# A nanobody against a Sphingomonadaceae glutathione S-transferase domain protein

The target is a glutathione S-transferase N-terminal domain-containing protein from Sphingomonadaceae, and the sequence used may be a single domain of it. The site combines a helix bearing charged residues and alanines, an adjoining loop, and a patch of phenylalanines.

Target sequence: MNMSEFRPVLYLKASCPFCLKVAAFLCEADLLDGCDMREFWPGDEREQPIRAELAAHLETVTLPAMQYAPDAYMTESDAIIQHFAEQSGIDPDALPFFQYVVSGPMRRMREQFMEIRRLSQEAVPVA

Starting nanobody (VHH): EVQLVESGGGLVQPGGSLRLSCAASGFDLQYYLMSWVRQAPGKGLEWIGRIKTGGSTNYNPSLESLVTISRDNSKNTLYLQMNSLRAEDTATYYCARDYDFPFDGGVFLFEYWGQGTTVTVSS

Numbering is sequential along each chain and follows no antibody scheme. All structures and changes in binding come from calculation, not experiment. Each design makes one replacement in the template, meaning the best design so far.

## The surface around target Arg51 and Val61

The first design makes T53I in CDR2, where threonine rests against target Val61 and hydrogen-bonds to its backbone. The replacement is predicted to weaken binding. No reliable pose emerges, but isoleucine has no hydroxyl, so losing that bond is a likely cause.

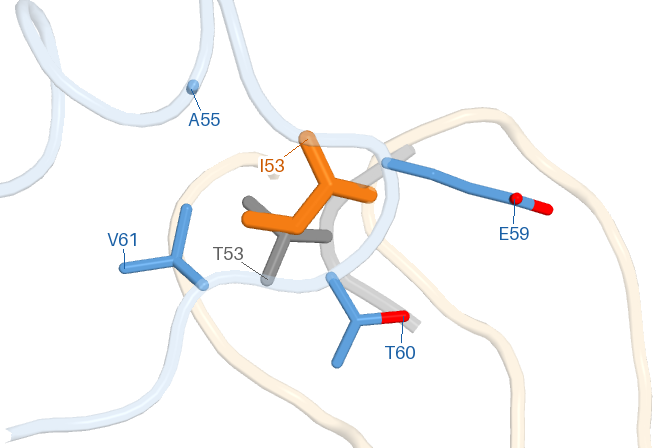
T53I beside target Glu59, Thr60 and Val61, with the old side chain in gray, the new one in orange and target residues in blue. These views use one predicted model apiece and draw its polar contacts as dashes; the text goes by what most predictions agree on, which may be fewer bonds.

In CDR3, D100L replaces an aspartate that forms salt bridges with target Lys13 and Arg51 and touches Thr62. The calculation disfavors it and cannot place the binder with confidence. Leucine probably leaves these positive charges without a partner they need.

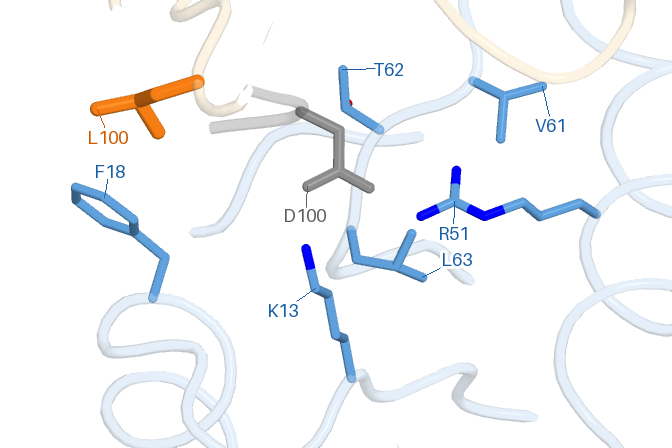
D100L laid onto the template's pose, near target Lys13, Arg51 and Thr62.

Y31D changes a CDR1 tyrosine lying across target Arg51, Ala52 and Ala55. It is predicted to be deleterious, and the pose is uncertain. Although aspartate could in principle pair with the arginine, it probably cannot cover the alanines as a broad ring does.

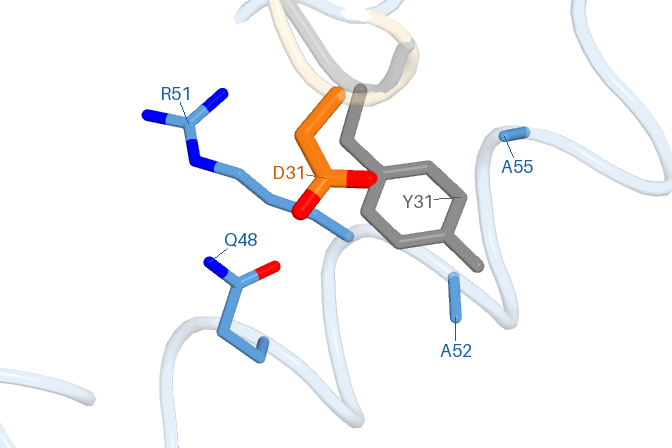
Y31D laid onto the template's pose, near target Arg51, Ala52 and Ala55.

## Charged and aromatic contacts across the site

K52T shortens a CDR2 lysine that only grazes target Thr60. This is predicted to strengthen binding, and the design becomes the template. The threonine hydrogen-bonds to target Glu59, while binder Phe108 loses contact with target Gln121. A short polar side chain seems to suit this loop better than a long, flexible one.

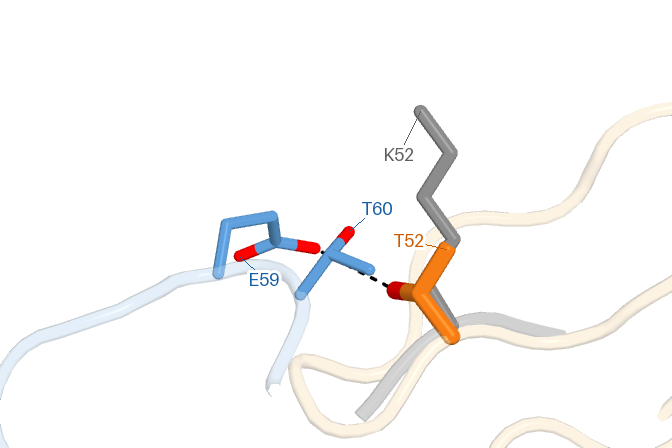
K52T beside target Glu59 and Thr60.

Binder Glu111, in CDR3, forms a salt bridge with target Lys13, and E111K reverses its charge. Binding is predicted to weaken sharply. There is no dependable pose to inspect, but turning an attraction into a repulsion between lysines is the probable reason.

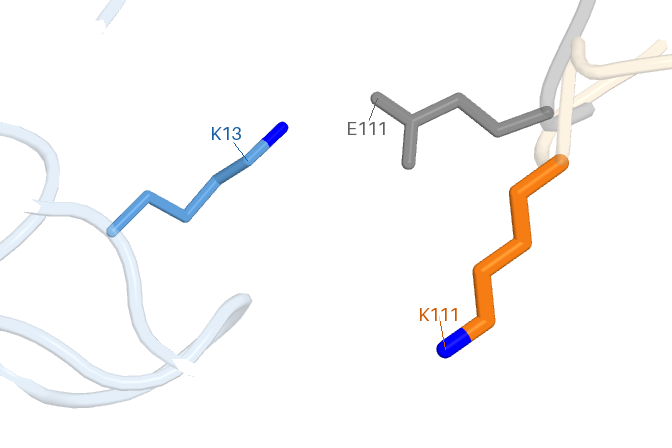
E111K beside target Lys13.

F103L exchanges a CDR3 ring that meets target Phe18 and Phe113 for a smaller aliphatic group. The replacement is predicted to be neutral, and the template keeps phenylalanine. Leucine holds on to target Phe113 but not Phe18, which suggests that hydrophobic contact matters more here than an aromatic ring.

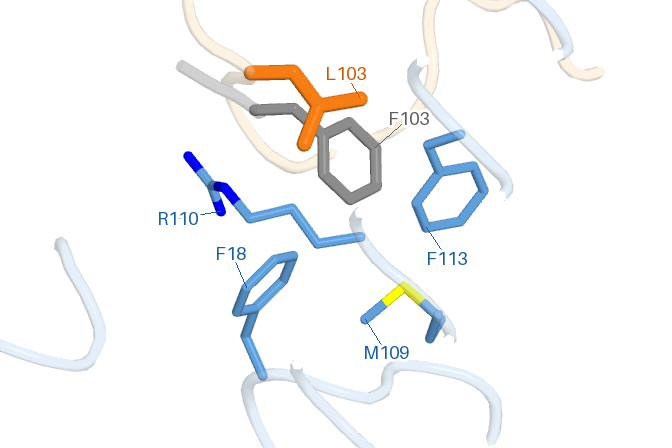
F103L among target Phe18, Arg110 and Phe113.

Y32F removes the hydroxyl from a CDR1 tyrosine that hydrogen-bonds to target Glu47, Gln48 and Arg51 and leans on that arginine. It is disfavored by the calculation. The ring still meets Arg51 but the hydrogen bonds are gone, pointing to the hydroxyl as a real contributor on this polar stretch of helix.

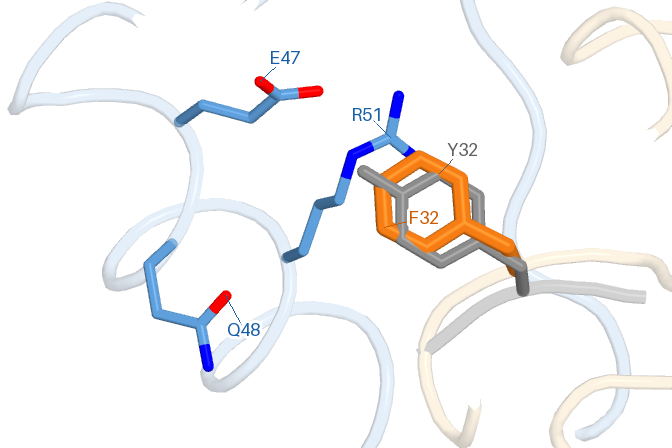
Y32F beside target Glu47, Gln48 and Arg51.

## The target's Val61 loop and Phe113 helix

T53Q lengthens the CDR2 threonine, which in this template touches target Val61 and hydrogen-bonds to the backbone of Glu59 and Val61. The replacement is predicted to be beneficial and is carried forward. Glutamine keeps the packing and bond at Val61 but gives up the bond to Glu59. Binder Thr52 and Ser56 now lie against target Thr60 and Glu59 respectively, and framework Gly42 gains a backbone hydrogen bond with target Val124. Unlike isoleucine, glutamine remains able to hydrogen-bond, and its length may let CDR2 settle more closely.

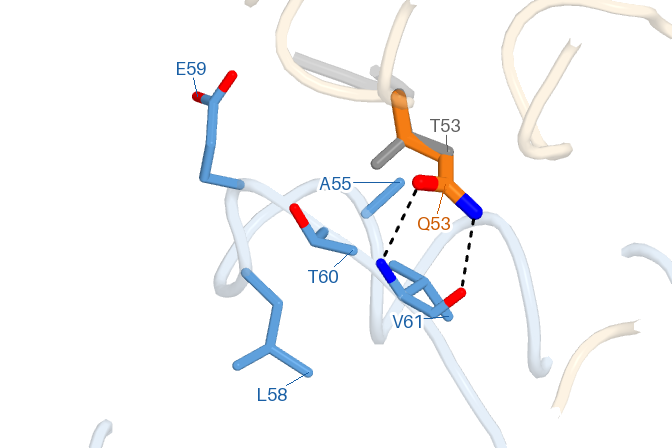
T53Q beside target Ala55, Glu59, Thr60 and Val61.

G106L adds a side chain at a CDR3 glycine that has no consistent target contact. The calculation favors this design, making it the new template. Leucine lies on target Phe113 and Arg117, plausibly covering exposed nonpolar surface on the ring and the arginine's stem. Binder Asp104 gains a salt bridge to target Arg117, and binder Phe108 and Gln53 reach target Ile116 and Ala55 respectively. These gains apparently outweigh the loss of binder Tyr32's bond to target Arg51 and of the packing of binder Leu33 and Ser56 against the target loop.

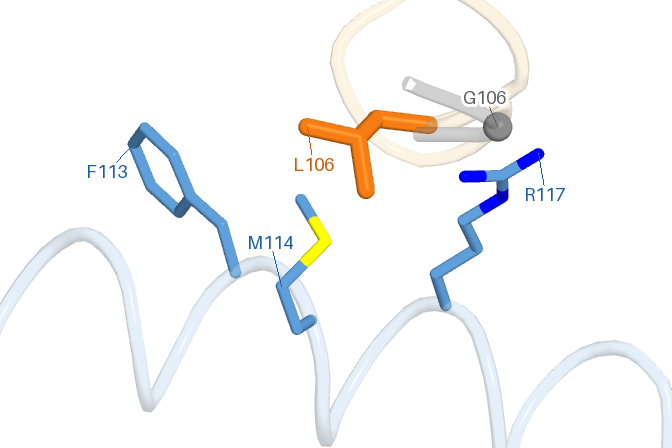
G106L near target Phe113, Met114 and Arg117, with the old binder laid onto the new pose.

Q53T restores threonine where glutamine now spans target Ala55 and Val61 and bonds to the Val61 backbone. The reversion is predicted to weaken binding. Threonine bonds to the backbone of Glu59 and Val61 but misses Ala55, and binder Thr52 and Ser56 lose hydrogen bonds to target Glu59. Despite new contacts from binder Tyr31 and Phe103, glutamine again appears to support a better fit for CDR2 as a whole.

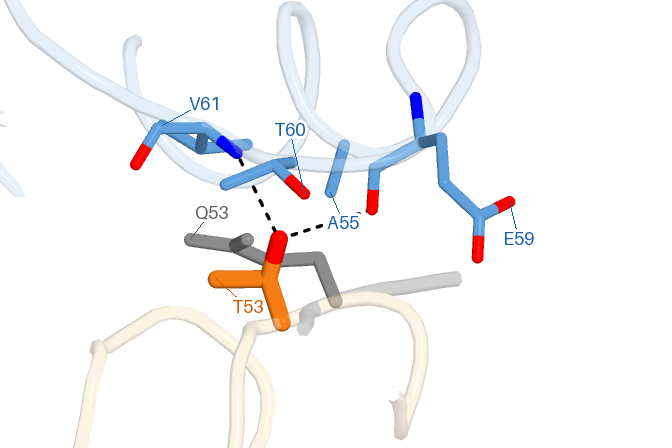
Q53T beside target Ala55, Glu59 and Val61.

V107M lengthens a CDR3 valine that just brushes target Ser120. It is predicted to be deleterious. Methionine finds no lasting partner, while binder Phe101 loses target Pro17 and binder Pro102 loses target Thr62. The valine may therefore matter through the shape it gives CDR3.

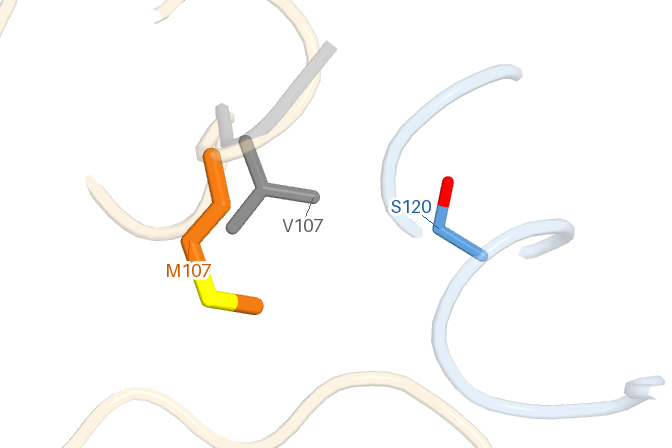
V107M beside target Ser120.

## The target's Ala55 helix and neighboring loops

Y31H puts a smaller, more polar ring where tyrosine covers target Gln48, Arg51, Ala52 and Ala55. The calculation strongly disfavors it. Histidine retains all but Gln48, which now bonds to the backbone of binder Gly26, and binder Phe103 gains target Arg110. As with aspartate, reduced coverage of the helix may contribute, but the contacts do not explain so large an effect.

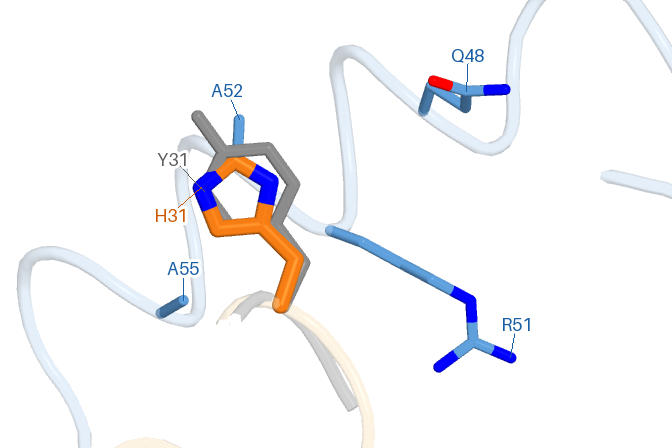
Y31H against target Gln48, Arg51, Ala52 and Ala55.

Binder Thr52 hydrogen-bonds to the side chain and backbone of target Glu59 and touches Thr60, and T52Y swaps it for an aromatic residue. A large loss of binding is predicted. Tyrosine keeps only the Thr60 contact. Binder Tyr32, Phe101 and Pro102 also lose contacts, although Asp28 and Phe103 gain others. Like lysine, tyrosine is probably too long to position a polar group against Glu59.

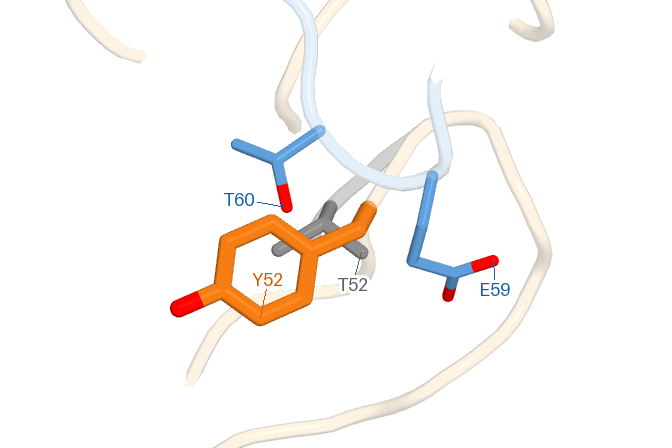
T52Y beside target Glu59 and Thr60.

P102R replaces a CDR3 proline seated against target Thr62 and Glu76. This design is disfavored by the calculation. Arginine only skims those residues and forms no salt bridge with the glutamate. Binder Leu33 regains target Thr60, but binder Phe101, Phe103 and Asp104 lose their respective contacts with target Pro17, Phe18 and Arg117. Proline's rigidity may hold its neighbors in place.

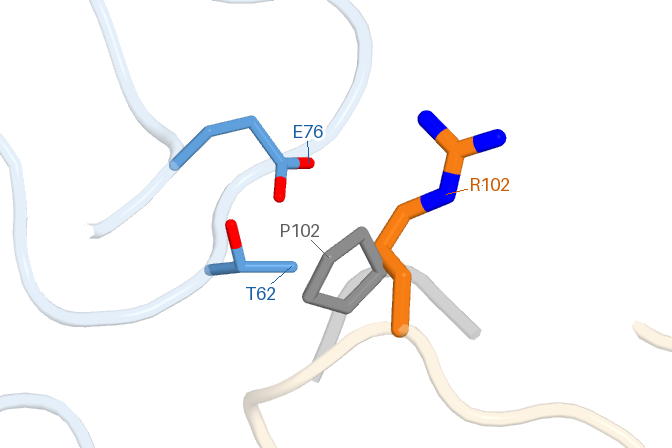
P102R beside target Thr62 and Glu76.

S56L alters a CDR2 serine that hydrogen-bonds to target Glu59 through both side chain and backbone. Predicted binding is essentially unchanged, so serine stays. Leucine rests against Glu59 instead, and binder Thr52 loses its bond to that glutamate's side chain. The added packing may roughly repay the lost polar contacts.

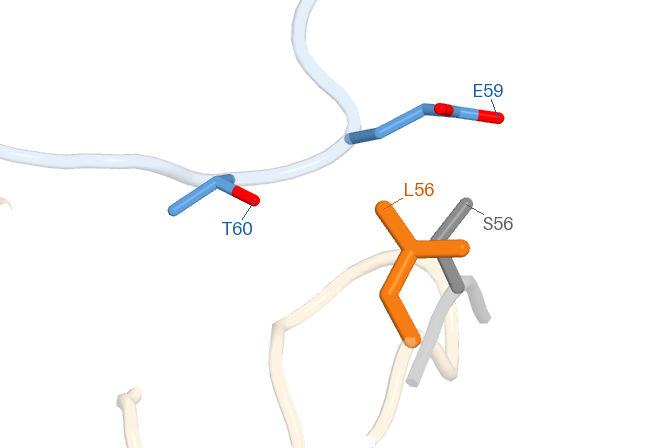
S56L beside target Glu59 and Thr60.

## The CDR3 flank and CDR1

V107N places a polar amide at the valine lightly touching target Ser120. It is predicted to weaken binding. The asparagine's backbone bonds to target Arg117, and binder Leu33 and Leu45 gain contacts. However, binder Asp104 and Leu106 let go of that arginine, and binder Gln53 leaves target Ala55. Together with the methionine result, this suggests that a compact, branched residue helps organize CDR3.

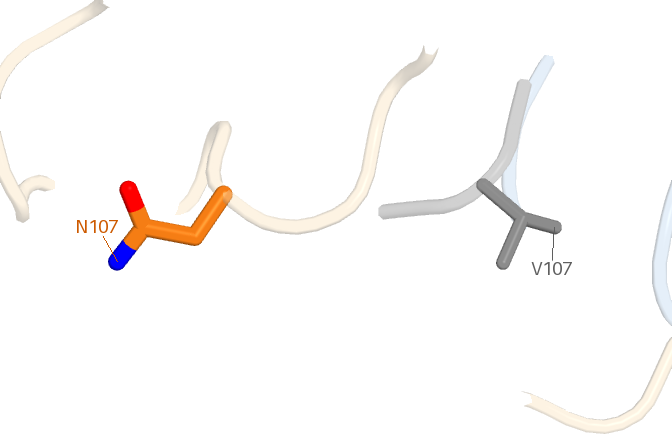
V107N, with the old binder laid onto the new pose and no target residue close enough to draw.

Y32E introduces an acid where tyrosine hydrogen-bonds to target Glu47 and lies against both Glu47 and Arg51. The replacement is predicted to be highly deleterious, and no trustworthy pose results. Glutamate lacks both the ring and the hydroxyl, and its charge probably repels Glu47.

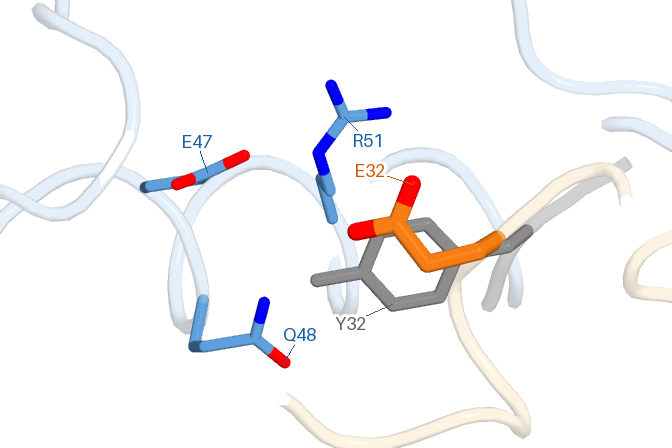
Y32E near target Glu47, Gln48 and Arg51.

L33I moves the branch point of a CDR1 leucine that makes only glancing contact with target Thr60, Val61 and Thr62. The design is strongly disfavored by the calculation. Isoleucine meets Thr60 and binder Phe103 gains target Arg110, so the contacts do not account for the result. Branching nearer the backbone might disturb the binder's own packing.

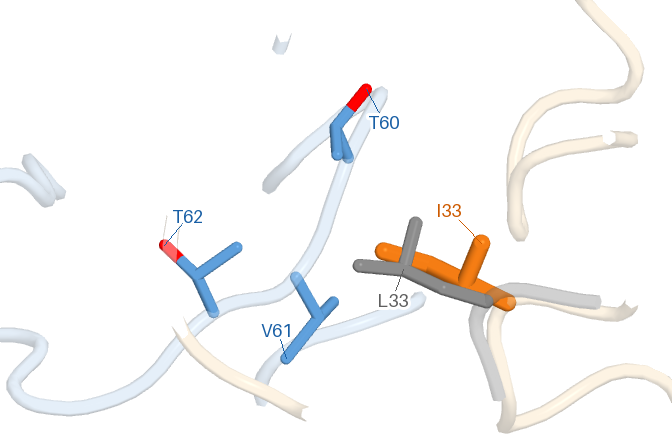
L33I beside target Thr60, Val61 and Thr62.

## The whole interface

The best design carries K52T, T53Q and G106L. It is predicted to bind far better than the starting nanobody, and its interface is modelled with confidence.

Final sequence: EVQLVESGGGLVQPGGSLRLSCAASGFDLQYYLMSWVRQAPGKGLEWIGRITQGGSTNYNPSLESLVTISRDNSKNTLYLQMNSLRAEDTATYYCARDYDFPFDGLVFLFEYWGQGTTVTVSS

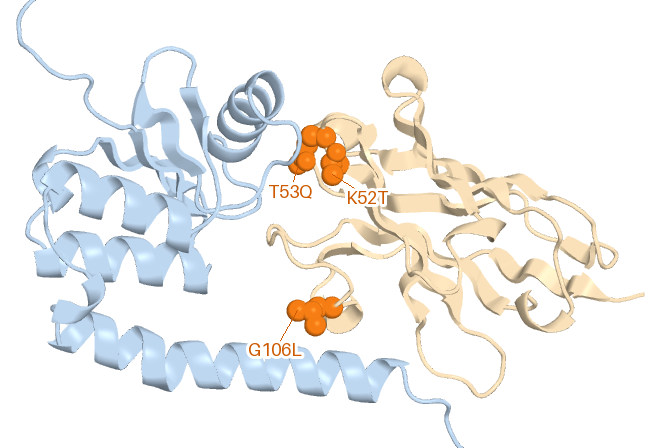
The final complex, with the target in pale blue, the binder in pale orange and the side chains that differ from the start as orange spheres.

Against the target helix from Glu47 to Ala55, the predictions favor tyrosines at binder positions 31 and 32, apparently for broad coverage and a hydrogen-bonding hydroxyl. Along the target loop from Glu59 to Val61, they favor uncharged polar residues: a short threonine at binder position 52 and a longer glutamine at 53. Target Lys13 and Arg51 call for acidic partners, with binder Asp100 serving both and Glu111 serving the lysine.

The target's Phe18 and Phe113 patch is best matched by hydrophobic side chains, here binder Phe101, Phe103, Leu106 and Leu109, with binder Asp104 pairing with nearby target Arg117. Leucine is tolerated at binder positions 56 and 103 without predicted gain.

On the binder, the predictions argue against removing the acids at 100 and 111, putting acids at 31 or 32, or placing a long side chain at 52. They also favor keeping Pro102, Leu33 and Val107, which may shape the loops even though the last two make little contact with the target.